Fitting an antibody to the strands and loops of a Rieske domain

A surface that mixes charged side chains, hydrophobic groups and exposed backbone poses a chemical problem: a binder must cover the nonpolar parts while replacing the hydrogen bonds that the polar parts made with water. The site here, on a Rieske domain-containing protein from Ferroplasmaceae, was such a surface, and the binder was an antibody Fv.

Target sequence: MIKMAWTEVADESELKAGESKAFEVNGKKILISNVDGNIYSIDSICTHMGGDLSKGKKENGIVICPKHHAQFDLKTGKVVKNVGGFVRTMTRKEASDLKSYNVKIEDGKIKIDL

Starting heavy and light chains: VH: QVQLQESGPGLVKPSETLSLTCTVSGFIDDYDVWHWVRQAPGKGLEWLGVIVNKVNTMYNTPFTSRLTISVDTSKNQFSLKLSSVTAADTAVYYCARNSLGGRMHWGQGTLVTVSS VL: EIVLTQSPDFQSVTPKEKVTITCRASQSVGSYLHWYQQKPDQSPKLLIKHASTLESGIPSRFSGSGSGTDFTLTINSLEAEDAATYYCQQNYIAHLTFGQGTKLEIK

Folding the sequences together gives this model.
Amino acid sequence: MIKMAWTEVADESELKAGESKAFEVNGKKILISNVDGNIYSIDSICTHMGGDLSKGKKENGIVICPKHHAQFDLKTGKVVKNVGGFVRTMTRKEASDLKSYNVKIEDGKIKIDL
Amino acid sequence: QVQLQESGPGLVKPSETLSLTCTVSGFIDDYDVWHWVRQAPGKGLEWLGVIVNKVNTMYNTPFTSRLTISVDTSKNQFSLKLSSVTAADTAVYYCARNSLGGRMHWGQGTLVTVSS
Amino acid sequence: EIVLTQSPDFQSVTPKEKVTITCRASQSVGSYLHWYQQKPDQSPKLLIKHASTLESGIPSRFSGSGSGTDFTLTINSLEAEDAATYYCQQNYIAHLTFGQGTKLEIK
């Protein structure tokens, strides 16, 4: 049996389509996004060099890391476009997929299972 | 081209649980967005809830205590259960899928009558 | 909850006429407003997404406009097959809502 530990993070009406908000829960920084009316949750810290994705540009369900411009799918956390070859060579690192989290909305509240 | 087929009993007794299944002819993708919507006879559309990524649910406020939406990927089905039904729950029930790019595809609908 | 109010509730129309249906949101929904057509005994069909984008396969006589709180669906030259009930719908917040509907009938 899986133990569910749902953490309430926000009122659903406060997160509007096209918006993302970061929350810190148990030492993890989590990004919550409304993409076309649906709520998704991924890690907020870029896997390349720790950029804060809550500060990144969001467009068409994609977030662009503000540091080195790795691009992630807000719905899945998967890398859509990695850092450029020069950046990869100089940092000896590329971005990997972000962890995604289960979400539910109960009584108008967004809840995350960490 | 995805086909959606609602199925379930057309008649349910008051106080019992209404149980519907939507069968999908294609694959259920991790990113699929699935809605249930109903329409009482002669009335407008009423959104019941959504399931995203097979587990992420949101239910319309009046239904939060009575509604369960779930997915069975091994059967290409998603389900609705509505408990403690009354005559007010008589409606045509639709399942609907958002594809990538936001396009909605609706099933044909199935009438459920709640009557003694 | 974002309430969508359509106007008119009902309109009897003559073919070839221009028809305008409005949808007013209780608070801004940006451009996250969509229009559906429902013919008798049929499922709803998406006509316009994101206020003004015509869905593939929908005749060009249909158009949508507006943003924020005030939206309009226009049928420029009504055809007999356009007799239906029309709904607006918002997905700006996760709590999805529909307008009450506008029924168009042919005179």
């Amino acid at each position: 049996m899986i133990k569910m530990a749902w953490t309430e993070v926000a009122d659903e009406s406060e997160l509007k389509a096209g918006e993302s908000k970061a929350f810190e829960v148990n030492g993890k920084k989590i990004l919550i996004s409304n993409v076309d009316g649906n709520i998704y949750s991924i890690d907020s810290i870029c896997t390349h060099m720790g950029g804060d994705l809550s500060k990144g540009k969001k467009e068409n369900g994609i977030v662009i890391c503000p540091k080195h411009h790795a691009q992630f799918d807000l719905k899945t956390g998967k890398v859509v476009k990695n850092v450029g070859g020069f950046v990869r060579t100089m940092t000896r690192k590329e971005a990997s997929d972000l962890k995604s989290y289960n979400v539910k909305i109960e009584d108008g509240k967004i809840k995350i299972d960490l | 081209q995805v086909q959606l087929q609602e199925s379930g009993p057309g008649l349910v007794k008051p106080s019992e649980t209404l149980s519907l299944t939507c069968t999908v002819s294609g694959f259920i993708d991790d990113y699929d967005v699935w809605h249930w919507v109903r329409q009482a006879p002669g009335k407008g559309l009423e959104w019941l809830g959504v399931i995203v990524n097979k587990v992420n649910t949101m239910y319309n406020t009046p239904f939060t205590s009575r509604l369960t939406i779930s997915v069975d990927t091994s059967k290409n089905q998603f389900s609705l259960k509505l408990s403690s039904v009354t005559a007010a729950d008589t409606a045509v029930y639709y399942c609907a899928r958002n594809s990538l790019g936001g396009r909605m595809h609706w099933g044909q609908g199935t009438l459920v009558t709640v009557s003694s | 909850e974002i309430v969508l109010t359509q106007s008119p509730d009902f309109q009897s129309v003559t073919p070839k006429e221009k028809v305008t249906i409005t949808c007013r949101a209780s608070q801004s929904v940006g451009s996250y407003l969509h229009w559906y057509q429902q013919k008798p005994d049929q499922s709803p069909k998406l006509l316009i997404k994101h206020a003004s984008t015509l869905e593939s396969g929908i005749p060009s006589r249909f158009s949508g406009s507006g943003s924020g709180t005030d939206f309009t669906l226009t049928i420029n030259s009504l055809e007999a097959e356009d007799a239906a009930t029309y709904y607006c719908q918002q997905n700006y917040i996760a709590h999805l809502t529909f307008g009450q509907g506008t029924k168009l009938e042919i005179k």

Nothing was measured in a laboratory; both the structures and the effects of the swaps were computed. Numbering runs sequentially along each chain, following no antibody scheme. Antibody residues are marked heavy or light, and unmarked ones belong to the target. Each step was compared with the working design, the best variant up to that point.

In step 1, light Y92H sharply reduced predicted binding. The tyrosine, in CDR-L3, had rested against K16 while its backbone hydrogen-bonded to A17 and N34. The histidine variant could not be placed reliably, so its contacts were unknown.

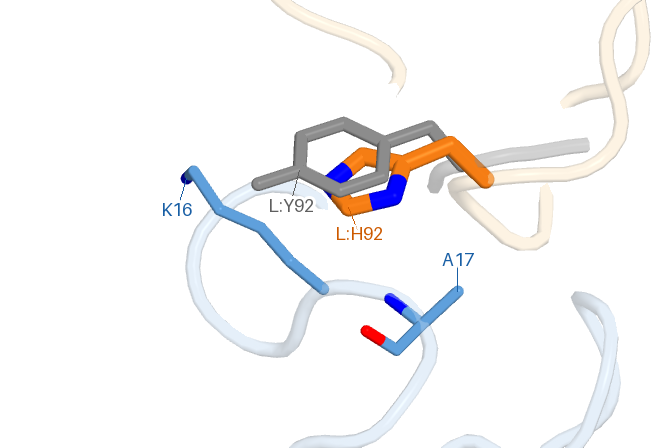
Light Y92H overlaid on the earlier pose near K16 and A17, with the old side chain gray, the new one orange and target residues blue. Here and below, any dashes link polar atoms that lie close in one sampled model; the discussion ignores those that don't recur across predictions.

Step 2, light Y92W, scored below the starting design. It too gave no dependable binding geometry. With a smaller and a larger ring both disfavored, the space beside K16 may have suited tyrosine's particular shape.

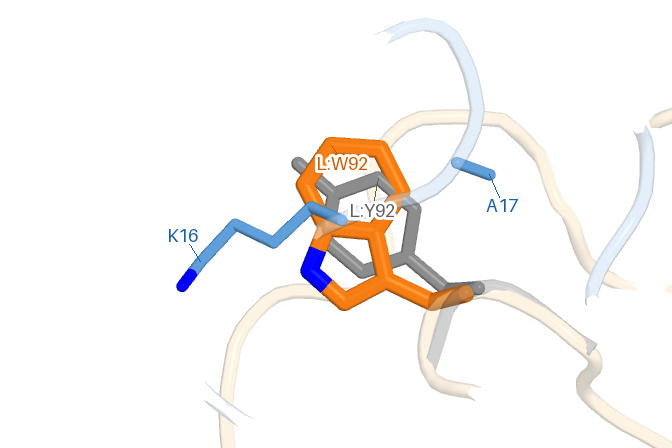
Light Y92W beside target K16 and A17.

Heavy V33A, in step 3, left predicted binding essentially unchanged. Shortening this CDR-H1 side chain nearly removed its contact with N38, but new interactions, including a salt bridge from heavy D32 to K75, may have compensated. The valine stayed.

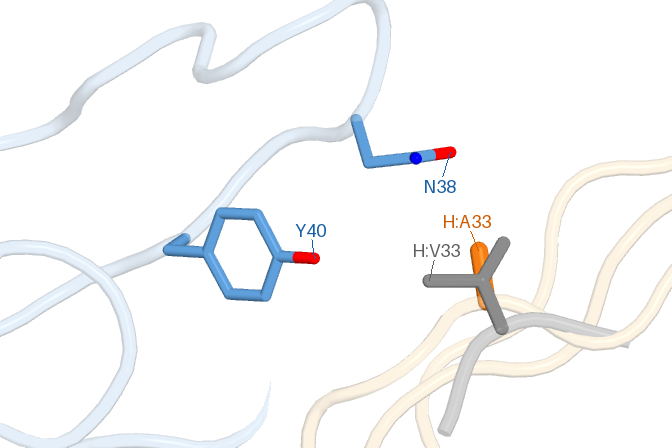
Heavy V33A with target N38 and Y40.

Step 4 paired heavy N56R with light N91T and was expected to hurt binding. Both asparagines had hydrogen-bonded to target backbone, the heavy one at V103 and the light one at D36. The variant's placement was uncertain, and neither swap could be blamed alone.

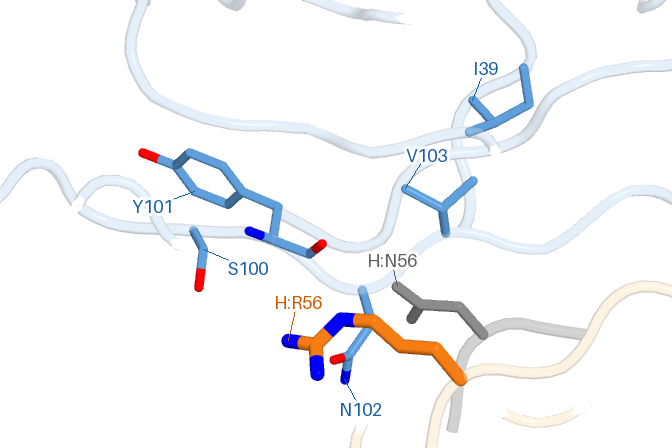
Heavy N56R overlaid on the earlier pose near target I39, N102 and V103.

Step 5 paired heavy V50Y with heavy N56M, both in CDR-H2, and was expected to help binding. Where valine had only grazed N38, tyrosine reached the backbone of G37 with a hydrogen bond. Methionine gave up asparagine's bond to V103 but lay across N38, I39, V103 and I105. Nearby, heavy V55 gained a backbone bond to V103, while heavy V52 lost its packing. Better coverage of the two target strands plausibly explained the gain, though the credit could not be divided. Both swaps entered the working design.

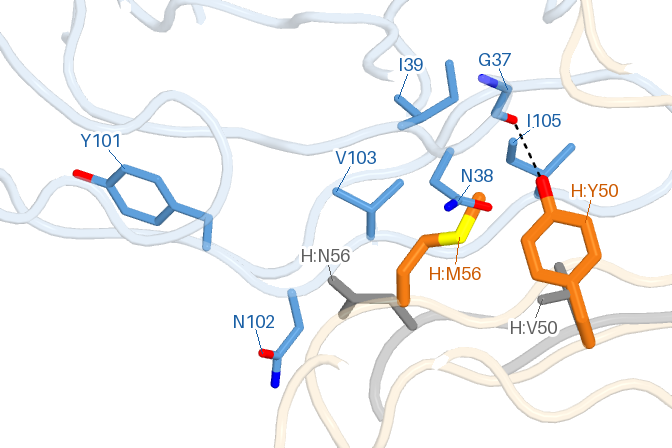
Heavy V50Y and N56M among target G37, N38, I39, V103 and I105.

Step 6 repeated light Y92W on this new background, where it scored far below the working design. Tyrosine had been lying against both K16 and A17, and tryptophan again yielded no trustworthy arrangement. The altered heavy chain had not made the larger ring acceptable.

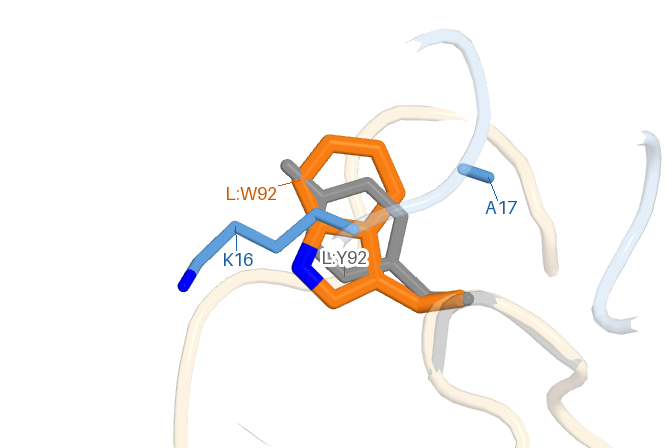
Light Y92W near target K16 and A17.

With heavy T57Y in step 7, predicted binding improved. This CDR-H2 position kept its backbone hydrogen bonds to V103 and I105, while the new side chain lay against K104 and E106 and hydrogen-bonded to the latter. Long charged side chains have nonpolar stems, which probably gave the ring a surface to cover. The swap was carried forward.

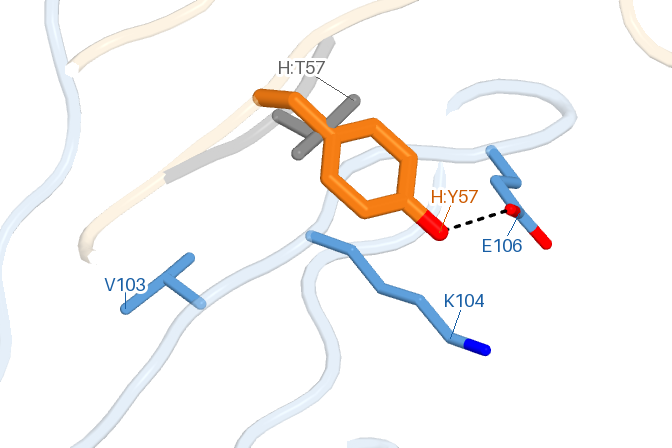
Heavy T57Y alongside target V103, K104 and E106.

Step 8, heavy M56V, was predicted to destabilize the complex greatly. Methionine's broad packing shrank to glancing contact with I39 and V103, and heavy Y57 lost its bond to E106. Short, branched valine apparently lacked the reach to span the strands.

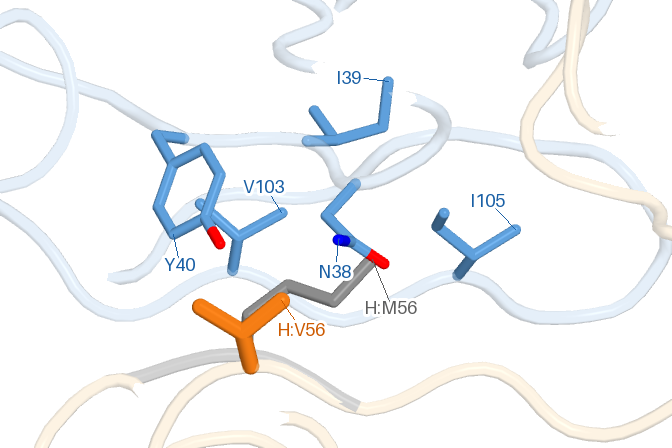
Heavy M56V facing target N38, I39, V103 and I105.

In step 9, heavy M56R scored far below the working design. Arginine lay against Y40 and V103, leaving N38, I39 and I105, and heavy Y50 lost its bond to G37. Length alone seemed insufficient, perhaps because a charged tip is costly to bury among isoleucines.

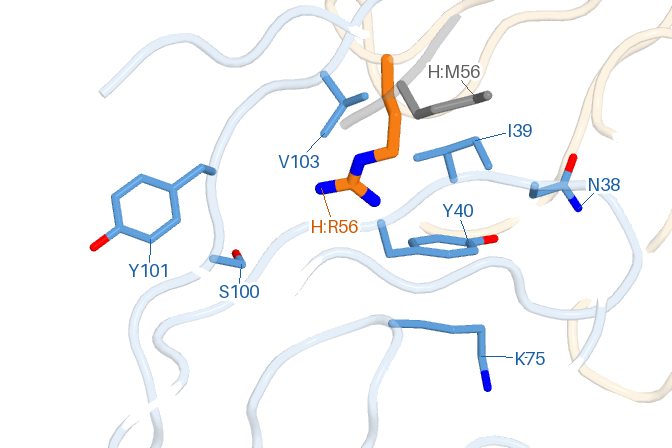
Heavy M56R with target I39, Y40, K75 and V103.

Heavy M56Q, in step 10, reduced predicted binding, though less severely. Glutamine retained contact with N38, I39 and V103 and added a hydrogen bond to the I39 backbone. However, the I105 contact disappeared, as did the bond from heavy Y50 to G37. Together these swaps suggested a preference for a long, flexible, nonpolar side chain, and methionine remained.

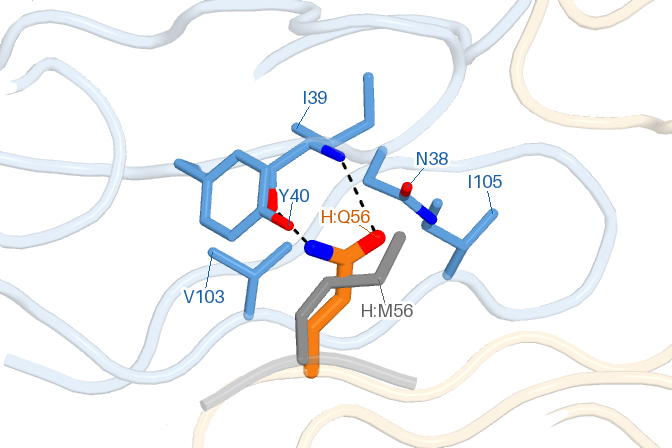
Heavy M56Q near target N38, I39, V103 and I105.

Step 11, heavy Y31N, was expected to hurt binding considerably. The CDR-H1 tyrosine had covered both K75 and T76, whereas asparagine reached only K75. Several CDR-H2 contacts also vanished, so the ring may have helped to seat the heavy chain as a whole.

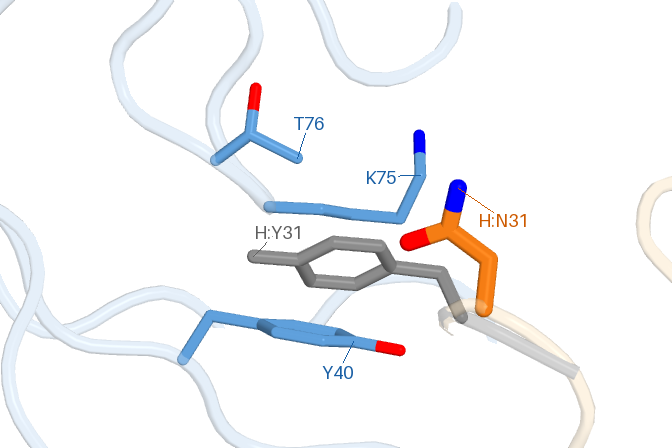
Heavy Y31N with target Y40, K75 and T76.

Step 12 combined heavy Y50L and heavy V55S, and predicted binding fell steeply. Leucine lacked the hydroxyl that had bonded to G37, and serine offered less nonpolar surface than the valine that had touched Y40. Either loss could have mattered, but there was no reliable model of the complex to examine.

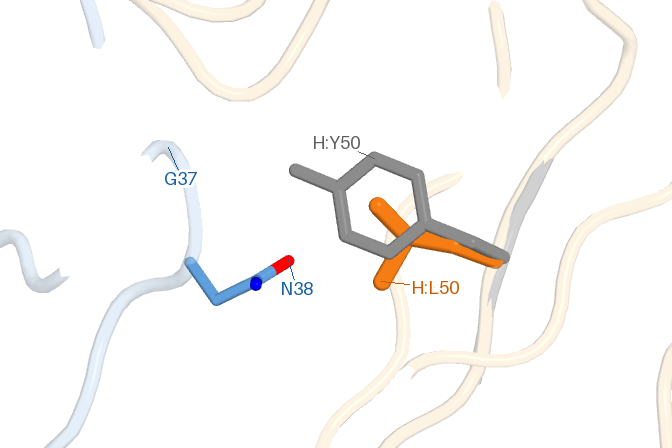
Heavy Y50L overlaid on the earlier pose beside target G37 and N38.

In step 13, heavy Y50K with heavy M58Y scored below the working design. Lysine kept the bond to G37 and added one to N38, while the new tyrosine preserved packing against I105 and bonded to the I39 backbone. Heavy K54 and V55, however, lost their backbone bonds to N102 and V103. Those losses, or the cost of stripping water from lysine, may have outweighed the additions.

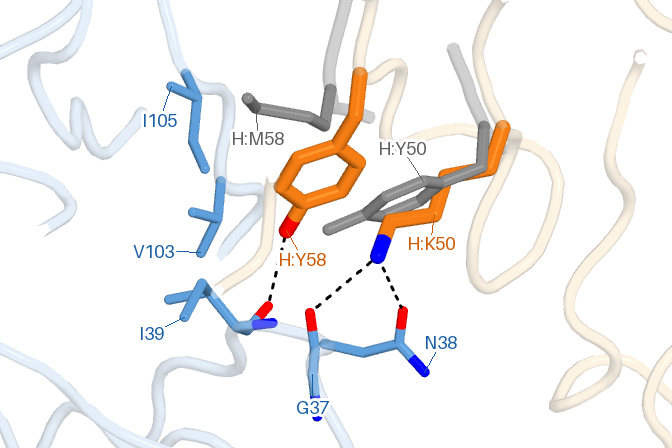
Heavy Y50K and M58Y among target G37, N38, I39 and I105.

Light A94S, in step 14, was predicted to destabilize the complex strongly. Both residues touched I39, but the hydrogen bond to E12 passed from alanine's backbone to serine's side chain, and light I93 lost contact with S13. These modest changes did not readily explain so large an effect.

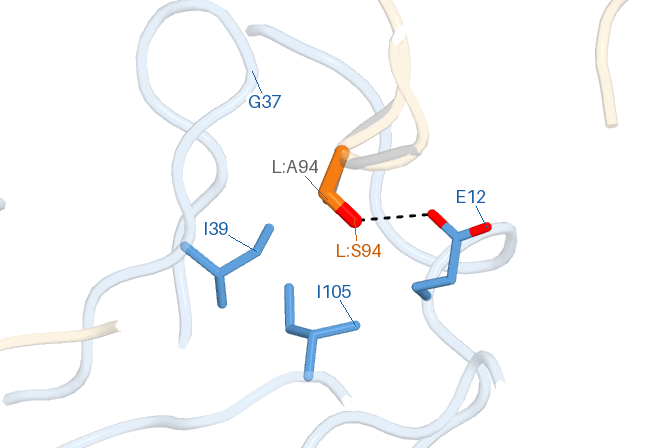
Light A94S with target E12, G37, I39 and I105.

Step 15, light N91D, greatly reduced predicted binding. Asparagine had hydrogen-bonded through its side chain to the D36 backbone, and through its own backbone to G37. Aspartate has a similar shape but lacks the amide donor and would bring negative charge beside D36. That was a plausible cause, although the variant's position could not be established.

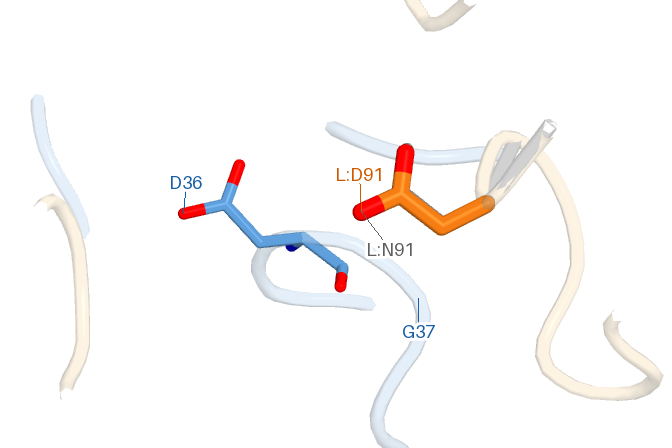
Light N91D overlaid on the earlier pose at target D36 and G37.

Step 16, light L96R, greatly improved predicted binding. This CDR-L3 leucine had made no consistent target contact. Arginine lay against G37 and hydrogen-bonded to N38 and to the backbones of D36 and G37, while heavy Y50 moved its bond from G37 to I39. A positive group rich in donors probably suited the backbone carbonyls of this acidic loop. The swap was kept.

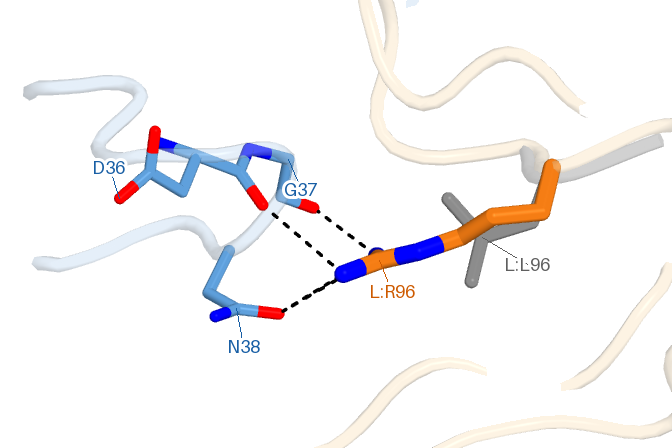
Light L96R beside target D36, G37 and N38.

The best design of the series thus carried heavy V50Y, N56M and T57Y together with light L96R. It scored far above the start, and its interface was modelled with confidence.

Final sequences: VH: QVQLQESGPGLVKPSETLSLTCTVSGFIDDYDVWHWVRQAPGKGLEWLGYIVNKVMYMYNTPFTSRLTISVDTSKNQFSLKLSSVTAADTAVYYCARNSLGGRMHWGQGTLVTVSS VL: EIVLTQSPDFQSVTPKEKVTITCRASQSVGSYLHWYQQKPDQSPKLLIKHASTLESGIPSRFSGSGSGTDFTLTINSLEAEDAATYYCQQNYIAHRTFGQGTKLEIK

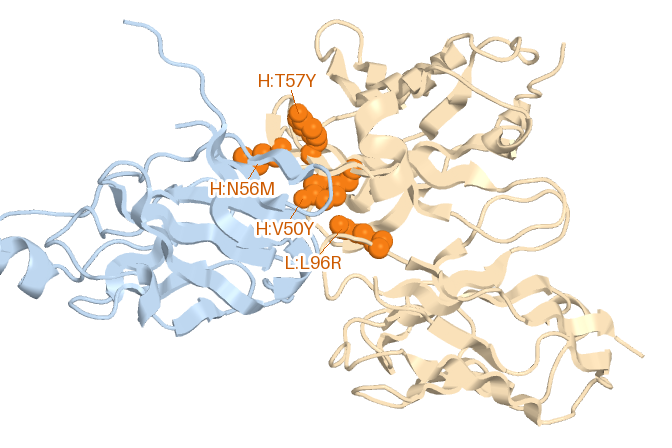
The whole final complex, with the target pale blue, the binder pale orange and side chains that differ from the start as orange spheres.

Overall, the predictions favored hydrogen-bond donors facing the target backbone from D36 to I39: asparagine at light 91, arginine at light 96 and tyrosine at heavy 50, although that tyrosine was never tested alone. They favored tyrosine rings against lysines, with light 92 at K16, heavy 31 at K75 and heavy 57 at K104, the last also pairing its backbone with V103 and I105. Heavy 56 did best with flexible, nonpolar methionine, though its packing had shifted to Y40 in the final model, and light 94 did better with alanine than with serine beside I39.

The predictions argued against a negative charge at light 91, histidine or tryptophan at light 92, a small polar residue at heavy 31, and short, polar or charged replacements at heavy 56. New hydrogen bonds alone did not ensure a better score, particularly when neighboring contacts were lost in exchange.